Q: The target is a sigma factor-like helix-turn-helix DNA-binding protein from Coprobacillaceae.

Target sequence: MDIYRQIVNMGIDQLIDTSSLIQNIKKREMISYMEQCLLHLTQKQKTRIYKYYYQGKTKVSIAKEENVSEGAIRKSLSQSIYQLRKMMYVYLR

Starting binder: EEISLDELIRRFIIYLEEEEDDEEAEKFRELAVVILALYREFAEEDDDPEIDPFFLQPFLNTIQEYAESKGESFEDVLEEVIEVAQ

The predicted pose of the binder on its target:
Amino acid sequence: MDIYRQIVNMGIDQLIDTSSLIQNIKKREMISYMEQCLLHLTQKQKTRIYKYYYQGKTKVSIAKEENVSEGAIRKSLSQSIYQLRKMMYVYLR
Amino acid sequence: EEISLDELIRRFIIYLEEEEDDEEAEKFRELAVVILALYREFAEEDDDPEIDPFFLQPFLNTIQEYAESKGESFEDVLEEVIEVAQ
């Protein structure tokens, strides 16, 4: 079975044709840029992103686990996402 | 039967977490988590139809780079990711 057709059948068929994506010469440049974005985040920032976005924990729960205020978690996540979004928009242009 | 980009990225993270004591898997896991976080932020706050294709590219490239690091084919790794137990 063509694995790229499996990707299309997974409900992402509104995206650009998978064979076109595989042929995109910028693929490795995108990964390298994302790795550079990771270098700008502290380990605490990466851990908070993991807990909030992947594990689905609330900001209050993360604050309790880390013995800090909820406001500190909210600010930390907002700053991390703002920086990552800014870097991604620069690359998209 | 259909898997969203969000779910596919989540499955890749689960797949990588099953690789015990593998520093390379941990690096790709951290990258996949950032891709997931950015995708959710862009997709929920922006109606730009190019968001999904934009995030599909770095995600597929991440799988490709991981597969190359393990000496496995992209297709084999992607099939294993799709089938990961949740």

A: All structures and binding effects here are computed estimates that experiments would have to confirm.

Q: The first trial is L78K. In the binder's fourth helix, Leu78 rests against target Ile3 and Ile7. Does the mutation weaken binding?

A: No, predicted binding looks unaffected, and Leu78 stays. The binder shifts, and the lysine lies against target Leu15 and Ile16. Its long carbon stem may substitute for some of leucine's hydrophobic contact.

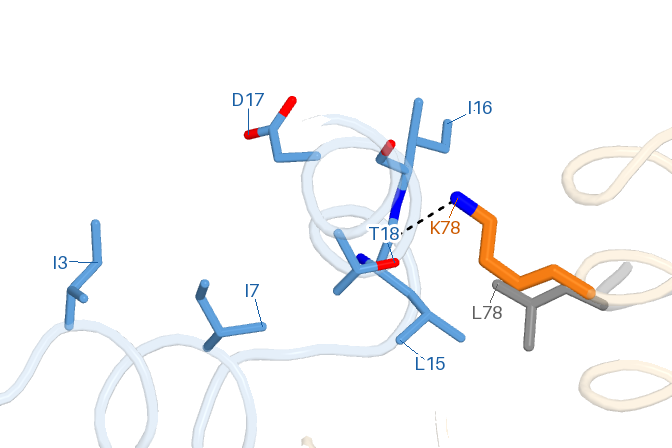
L78K with target Ile3, Ile7, Leu15 and Ile16, showing the old side chain in gray, the new one in orange and target residues in blue. The close-ups each come from a single predicted structure, whose polar contacts are dashed; only those that persist from model to model count as bonds in the text.

Q: Evaluate A37W, L38W and F42Y together. In the binder's second helix, Ala37 touches target Tyr53, Leu38 meets target Leu84, Arg85 and Met88, and Phe42 meets target Arg85 and Tyr89.

A: This design probably underperforms the running best by far and is dropped. No reliable bound arrangement emerges. The larger side chains may overcrowd this face, though none can be blamed individually.

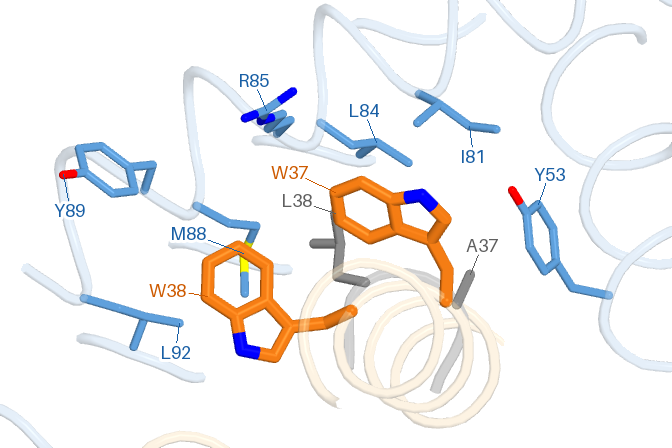
A37W and L38W with target Tyr53, Leu84, Arg85 and Met88.

Q: Binder Glu41, in the same helix, hydrogen-bonds to target Tyr53, touches target Ile81, and bonds through its backbone to target Arg85. If the running best acquires E41R, which way would binding move?

A: Sharply downward, in the prediction, so Glu41 stays. Arginine keeps only the Ile81 contact. It cannot accept a hydrogen bond as glutamate does, and it brings positive charge near Arg85, both plausible costs.

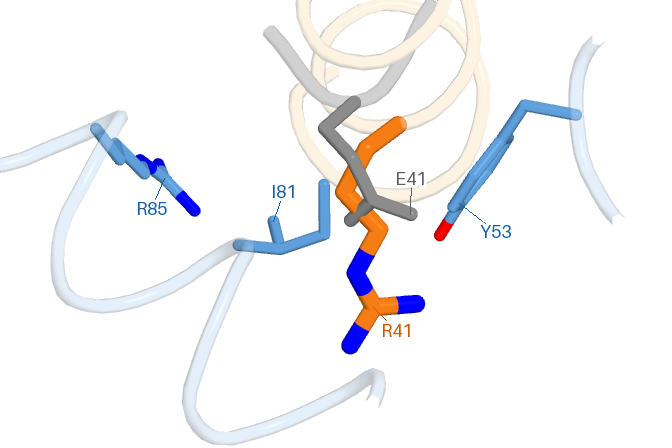
E41R with target Tyr53, Ile81 and Arg85.

Q: Does V33Y weaken binding? Binder Val33, also in the second helix, sits against target Ile49 and Tyr50.

A: Yes, predicted binding falls steeply, and the mutation is discarded. The binder has no dependable placement on the target. A space that suits valine is probably too tight for a tyrosine ring.

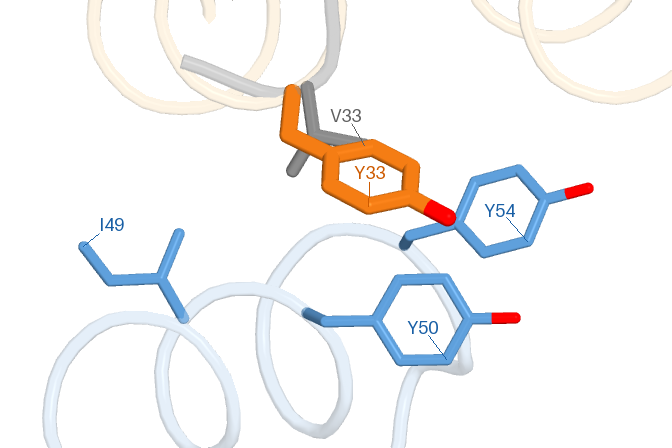
V33Y with target Ile49 and Tyr50.

Q: How does E2Q compare with the running best? Glu2, in the binder's opening loop, only grazes target Asn9.

A: It probably matches it and is not adopted. Glutamine grazes Asn9 too, so the charge at this peripheral position seems unimportant.

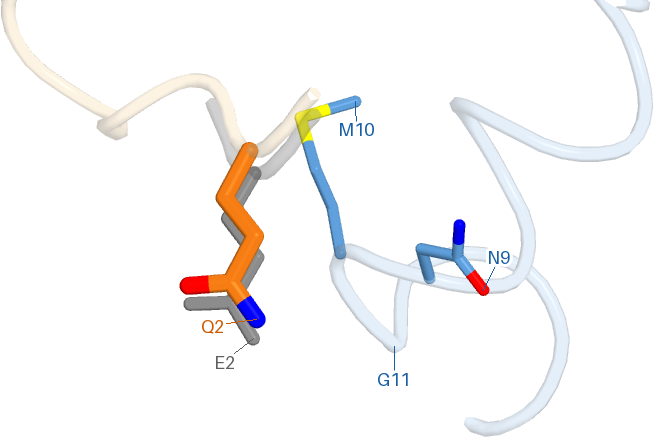
E2Q with target Asn9 and Met10.

Q: Suppose the binder acquires D21G, E30Q and L31Y. Loop residue Asp21 has no lasting target contact. In the second helix, Glu30 forms a salt bridge with target Lys46, and Leu31 lies against target Met34 and Leu38. Where would binding go?

A: Far downward, most likely, so all are dropped. Gly21 stays clear of the target, while Gln30 and Tyr31 merely brush target Leu38 and Ile31, respectively. The binder moves, and its Glu17 loses hydrogen bonds to target Tyr50 and Tyr54. Losing both packing and polar contacts could explain the fall.

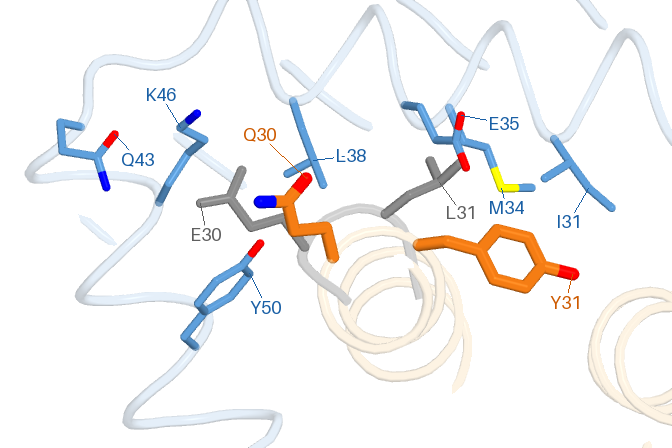
L31Y and E30Q with target Ile31, Met34, Leu38 and Lys46.

Q: Leu56, in the binder's third helix, touches target Ile12. Does L56D weaken binding?

A: No, computed binding holds level, and Leu56 is retained. Aspartate hydrogen-bonds to target Tyr4, perhaps offsetting the lost hydrophobic contact, and binder Arg10 gains contact with target Tyr54.

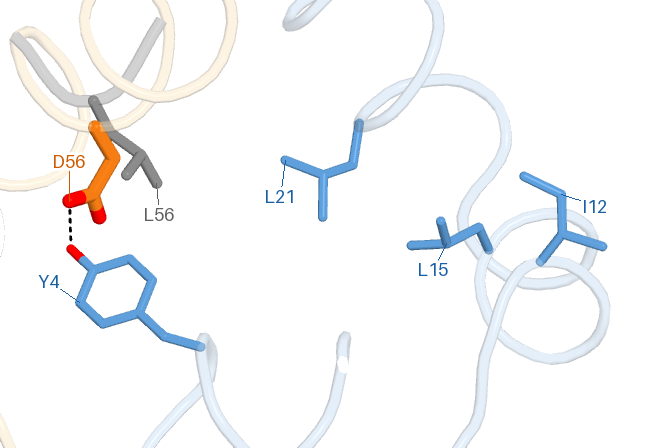
L56D with target Tyr4 and Ile12.

Q: Evaluate I13V, R29F and A37M. Ile13, in the binder's first helix, touches target Tyr54, while Arg29 and Ala37, in the second, touch target Tyr50 and Tyr53, respectively.

A: The combination is predicted to fall well short and is set aside. Val13 and Phe29 keep their partners, and Met37 reaches target Ile49, Tyr53, Ile81 and Leu84. But the binder shifts, and its Val33 and Leu36 lose target Ile49 and Tyr54. Methionine might wedge the helices apart, although its effect is not isolated.

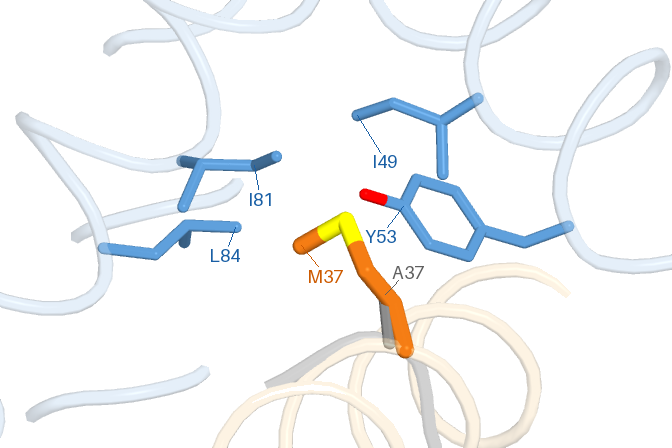
A37M with target Ile49, Tyr53, Ile81 and Leu84.

Q: Ile14, in the binder's first helix, makes only glancing contact with target Tyr54. Which way would I14K move binding?

A: Upward, most likely, and this becomes the running best. Lysine is just as distant from Tyr54, but binder Arg10 now leans on that ring. That contact also appeared with L56D without a gain, so it is an incomplete explanation. Lysine may simply suit a position at the interface's edge.

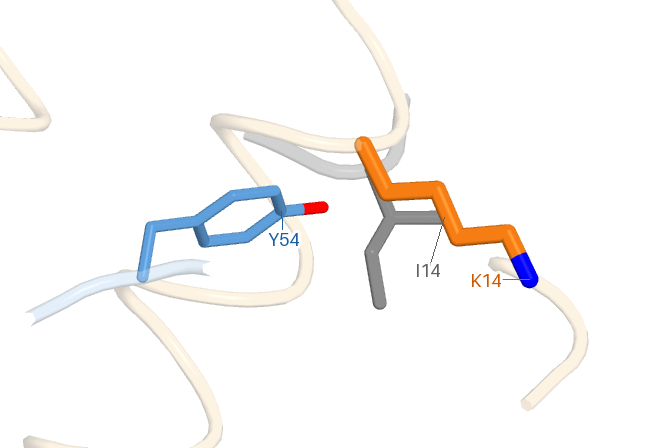
I14K with target Tyr54.

Q: Do E30R, E45L and E68I weaken binding? These binder glutamates form salt bridges with target Lys46, Arg85 and Arg28, respectively.

A: Yes, heavily, according to the prediction, and the glutamates stay. The binder shifts: Arg30 skims target Leu38, Leu45 skims Arg85, and Ile68 has no steady partner. Removing these charge pairs together, while putting a positive residue near Lys46, probably spoils the electrostatic match.

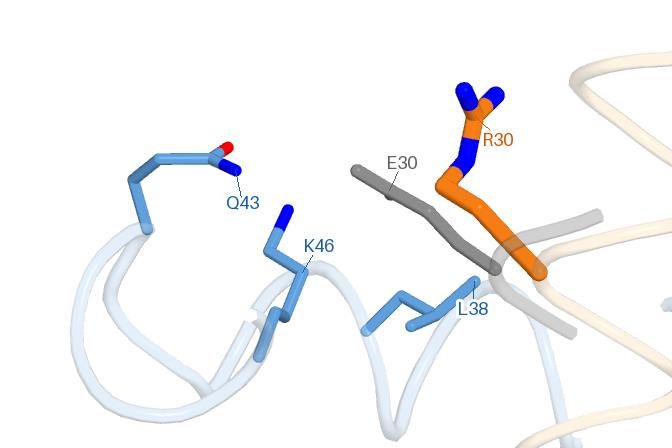
E30R with target Leu38 and Lys46.

Q: Assess E17Q, L36N and E41V. Binder Glu17, in the first helix, hydrogen-bonds to target Tyr50. Binder Leu36 rests on target Tyr54, and binder Glu41 bonds to target Tyr53 and touches Ile81.

A: It probably does much worse than the running best and is rejected. The binder shifts, though Gln17 keeps its bond. Asn36 hardly reaches the tyrosines, and Val41 touches target Tyr53, Ile81 and Arg85 without hydrogen bonding. As with E41R, a lost Tyr53 bond accompanies a large drop, but the lost leucine packing could matter too.

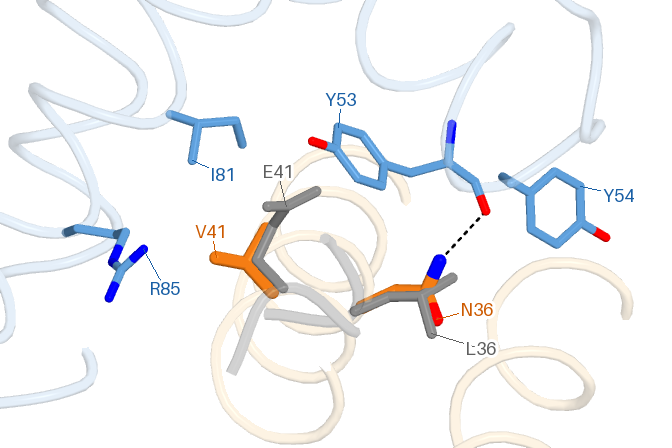
E41V and L36N with target Tyr53, Tyr54, Ile81 and Arg85.

Q: Arg10, in the binder's first helix, lies against target Tyr54 and hydrogen-bonds to its backbone. Where would R10K take binding?

A: Probably nowhere, and Arg10 remains. Lysine keeps the packing without the hydrogen bond, suggesting that bond is dispensable.

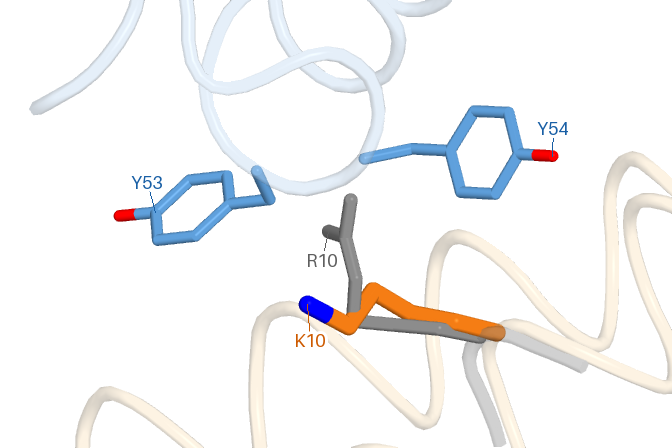
R10K with target Tyr53 and Tyr54.

Q: Does I3L weaken binding? Ile3, in the binder's opening loop, just brushes target Met10.

A: No, it strengthens predicted binding and joins the running best. Leucine settles against target Tyr4. The binder also shifts, bringing its Leu38 and Phe42 onto target Ile81 and its Leu31 onto target Glu35. The benefit may come from this wider reseating as much as from leucine itself.

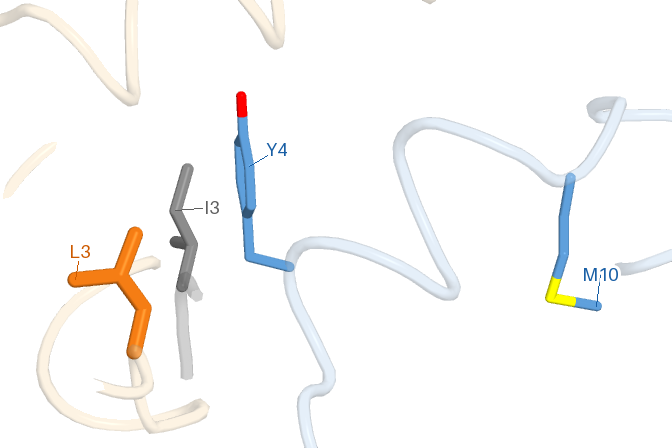
I3L with target Tyr4 and Met10.

Q: Evaluate F42A, P53R and P58M. Binder Phe42 touches target Ile81 and Arg85. In the binder's third helix, Pro53 grazes target Leu92, and Pro58 meets target Met30, Met34 and Leu92.

A: The design probably matches the running best and is not kept. The binder shifts, Ala42 and Arg53 scarcely reach target Arg85 and Gln14, and Met58 retains only Met30. Binder Arg10 gains a bond to the backbone of target Tyr53, but the contacts do not clearly explain why so much lost packing is tolerated.

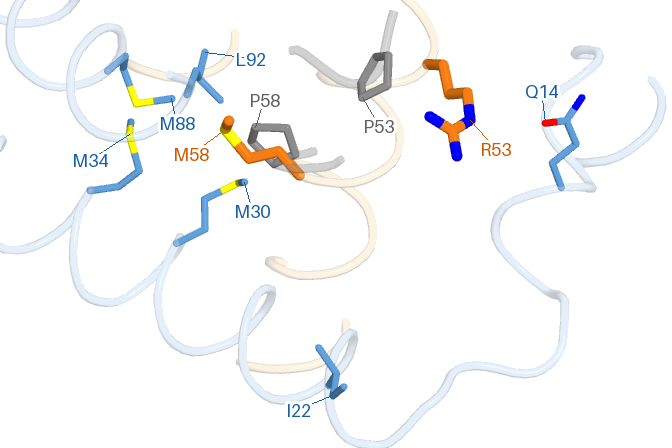
P58M and P53R with target Gln14, Met30, Met34 and Leu92.

Q: What if the running best acquires R10H? Binder Arg10 still touches target Tyr54 and bonds to its backbone.

A: Binding most likely moves downward, so Arg10 stays. Histidine preserves both interactions, but the binder shifts: its Leu38 and Phe42 leave target Ile81, and its Phe54 leaves target Arg85. Since lysine is tolerated, a long, flexible, positive side chain may seat the binder better than a short ring.

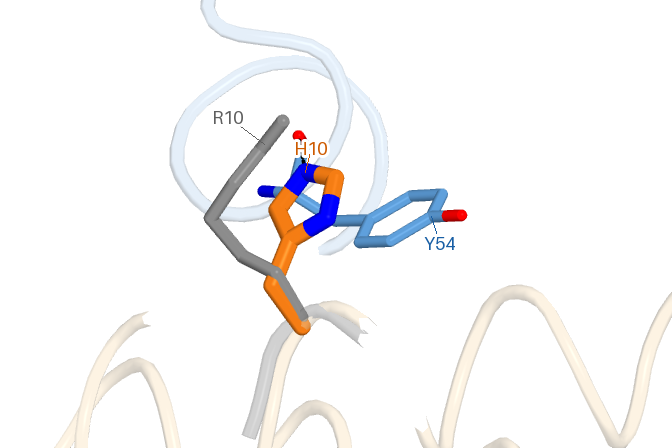
R10H with target Tyr54.

Q: Gln57, in the binder's third helix, lies against target Met30. Does Q57Y weaken binding?

A: Yes, it is predicted to, and it is left out. Tyrosine contacts target Lys27 instead, and the binder shifts, losing the same Ile81 and Arg85 contacts as with R10H. The bulky ring may disturb the fit farther along the interface.

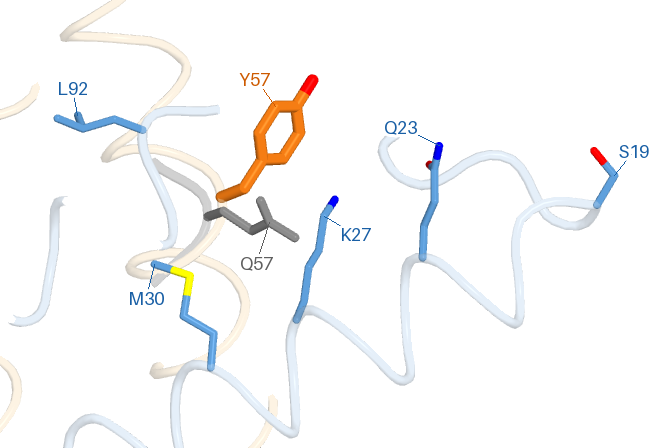
Q57Y with target Lys27 and Met30.

Q: How does E30Q alone compare with the running best? Binder Glu30 pairs with target Lys46.

A: It probably performs about the same, and Glu30 is retained. Glutamine only skims target Leu38 and Lys46, so this salt bridge seems expendable. That hints that the earlier drop involving E30Q owed more to D21G or L31Y, although the background differs.

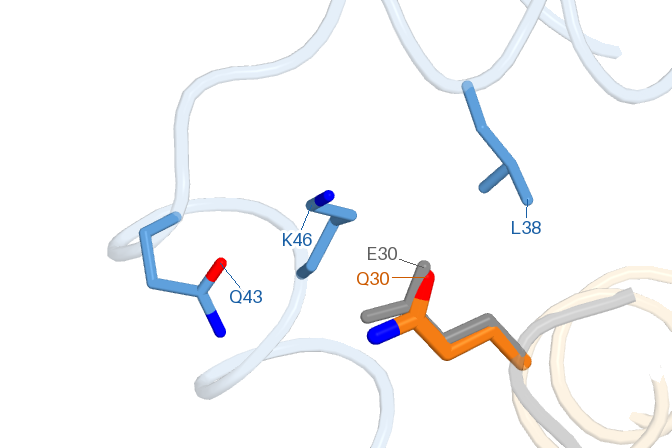
E30Q with target Leu38 and Lys46.

Q: Consider K27R, V34I and I51T. In the binder's second helix, Lys27 forms a salt bridge with target Glu35, and Val34 touches target Leu38 and Leu84. Binder loop residue Ile51 grazes target Met1. Which way would binding move?

A: Upward, the prediction says, and all three are carried forward. Arg27 keeps the salt bridge, Thr51 meets target Asp2, and Ile34 adds target Ile49, which binder Val33 gives up. Binder Glu68 also pairs with target Arg28. Isoleucine's extra carbon may fill the hydrophobic patch better, but the credit belongs to the set.

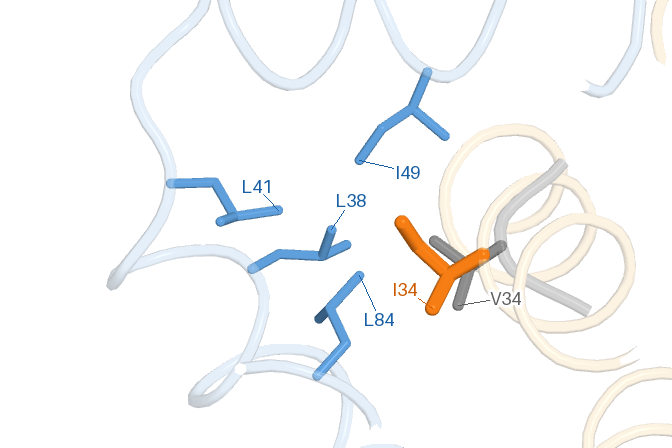
V34I with target Leu38, Ile49 and Leu84.

Q: Do L3I, R10K and Q64S weaken binding? Binder Leu3 bonds through its backbone to target Tyr4, binder Arg10 touches target Tyr54, and Gln64, in the binder's third helix, has no stable partner.

A: No, predicted binding looks unchanged, and they are not adopted. Ile3 rests on Tyr4, Lys10 keeps Tyr54, and Ser64 hydrogen-bonds to target Lys27. Binder Leu56 changes partners and binder Leu78 loses target Ile7, so gains and losses may cancel.

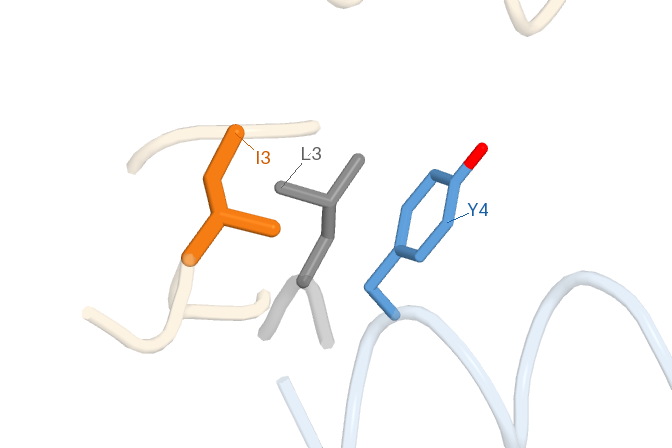
L3I with target Tyr4.

Q: Which design is best overall?

A: The one carrying I3L, I14K, K27R, V34I and I51T. It is predicted to bind far better than the start, with a confidently modelled interface.

Final binder: EELSLDELIRRFIKYLEEEEDDEEAERFRELAVIILALYREFAEEDDDPETDPFFLQPFLNTIQEYAESKGESFEDVLEEVIEVAQ

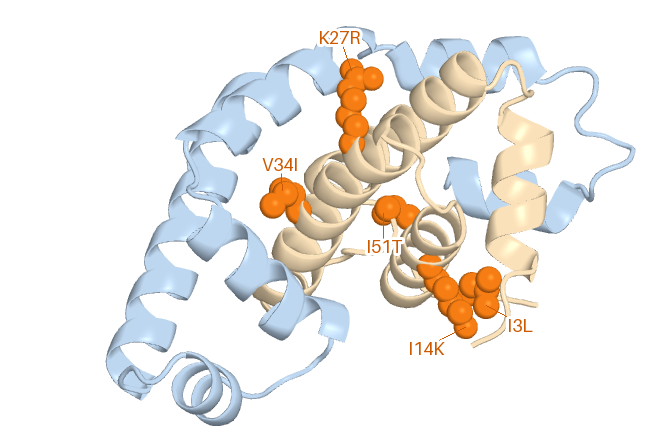
The final complex, with the target pale blue, the binder pale orange and side chains that differ from the start as orange spheres.

Q: What does this target want from a binder?

A: The predictions favor a second helix with modestly sized hydrophobic side chains. Binder Leu31, Val33, Ile34, Ala37 and Leu38 cover target Met34, Leu38, Ile49, Tyr50, Tyr53, Ile81 and Leu84. Binder Phe54 and Pro58 extend the packing to target Met88 and Leu92, and binder Leu3 sits by target Tyr4.

Around this core, they favor hydrogen-bond acceptors for the target's tyrosines: binder Glu41 for Tyr53, and binder Glu17 for Tyr50 and Tyr54. Binder position 10 suits arginine or lysine, and position 14 prefers lysine to isoleucine. Binder Arg27, Glu30, Glu45 and Glu68 complement target Glu35, Lys46, Arg85 and Arg28, though Glu30 can be neutralized alone.

The clearest things to avoid are tyrosine at binder position 33 and arginine at 41, followed by histidine at 10 and tyrosine at 57. Added bulk at 31, 37 or 38 and stripping several salt bridges are also disfavored, though only as parts of combined mutations.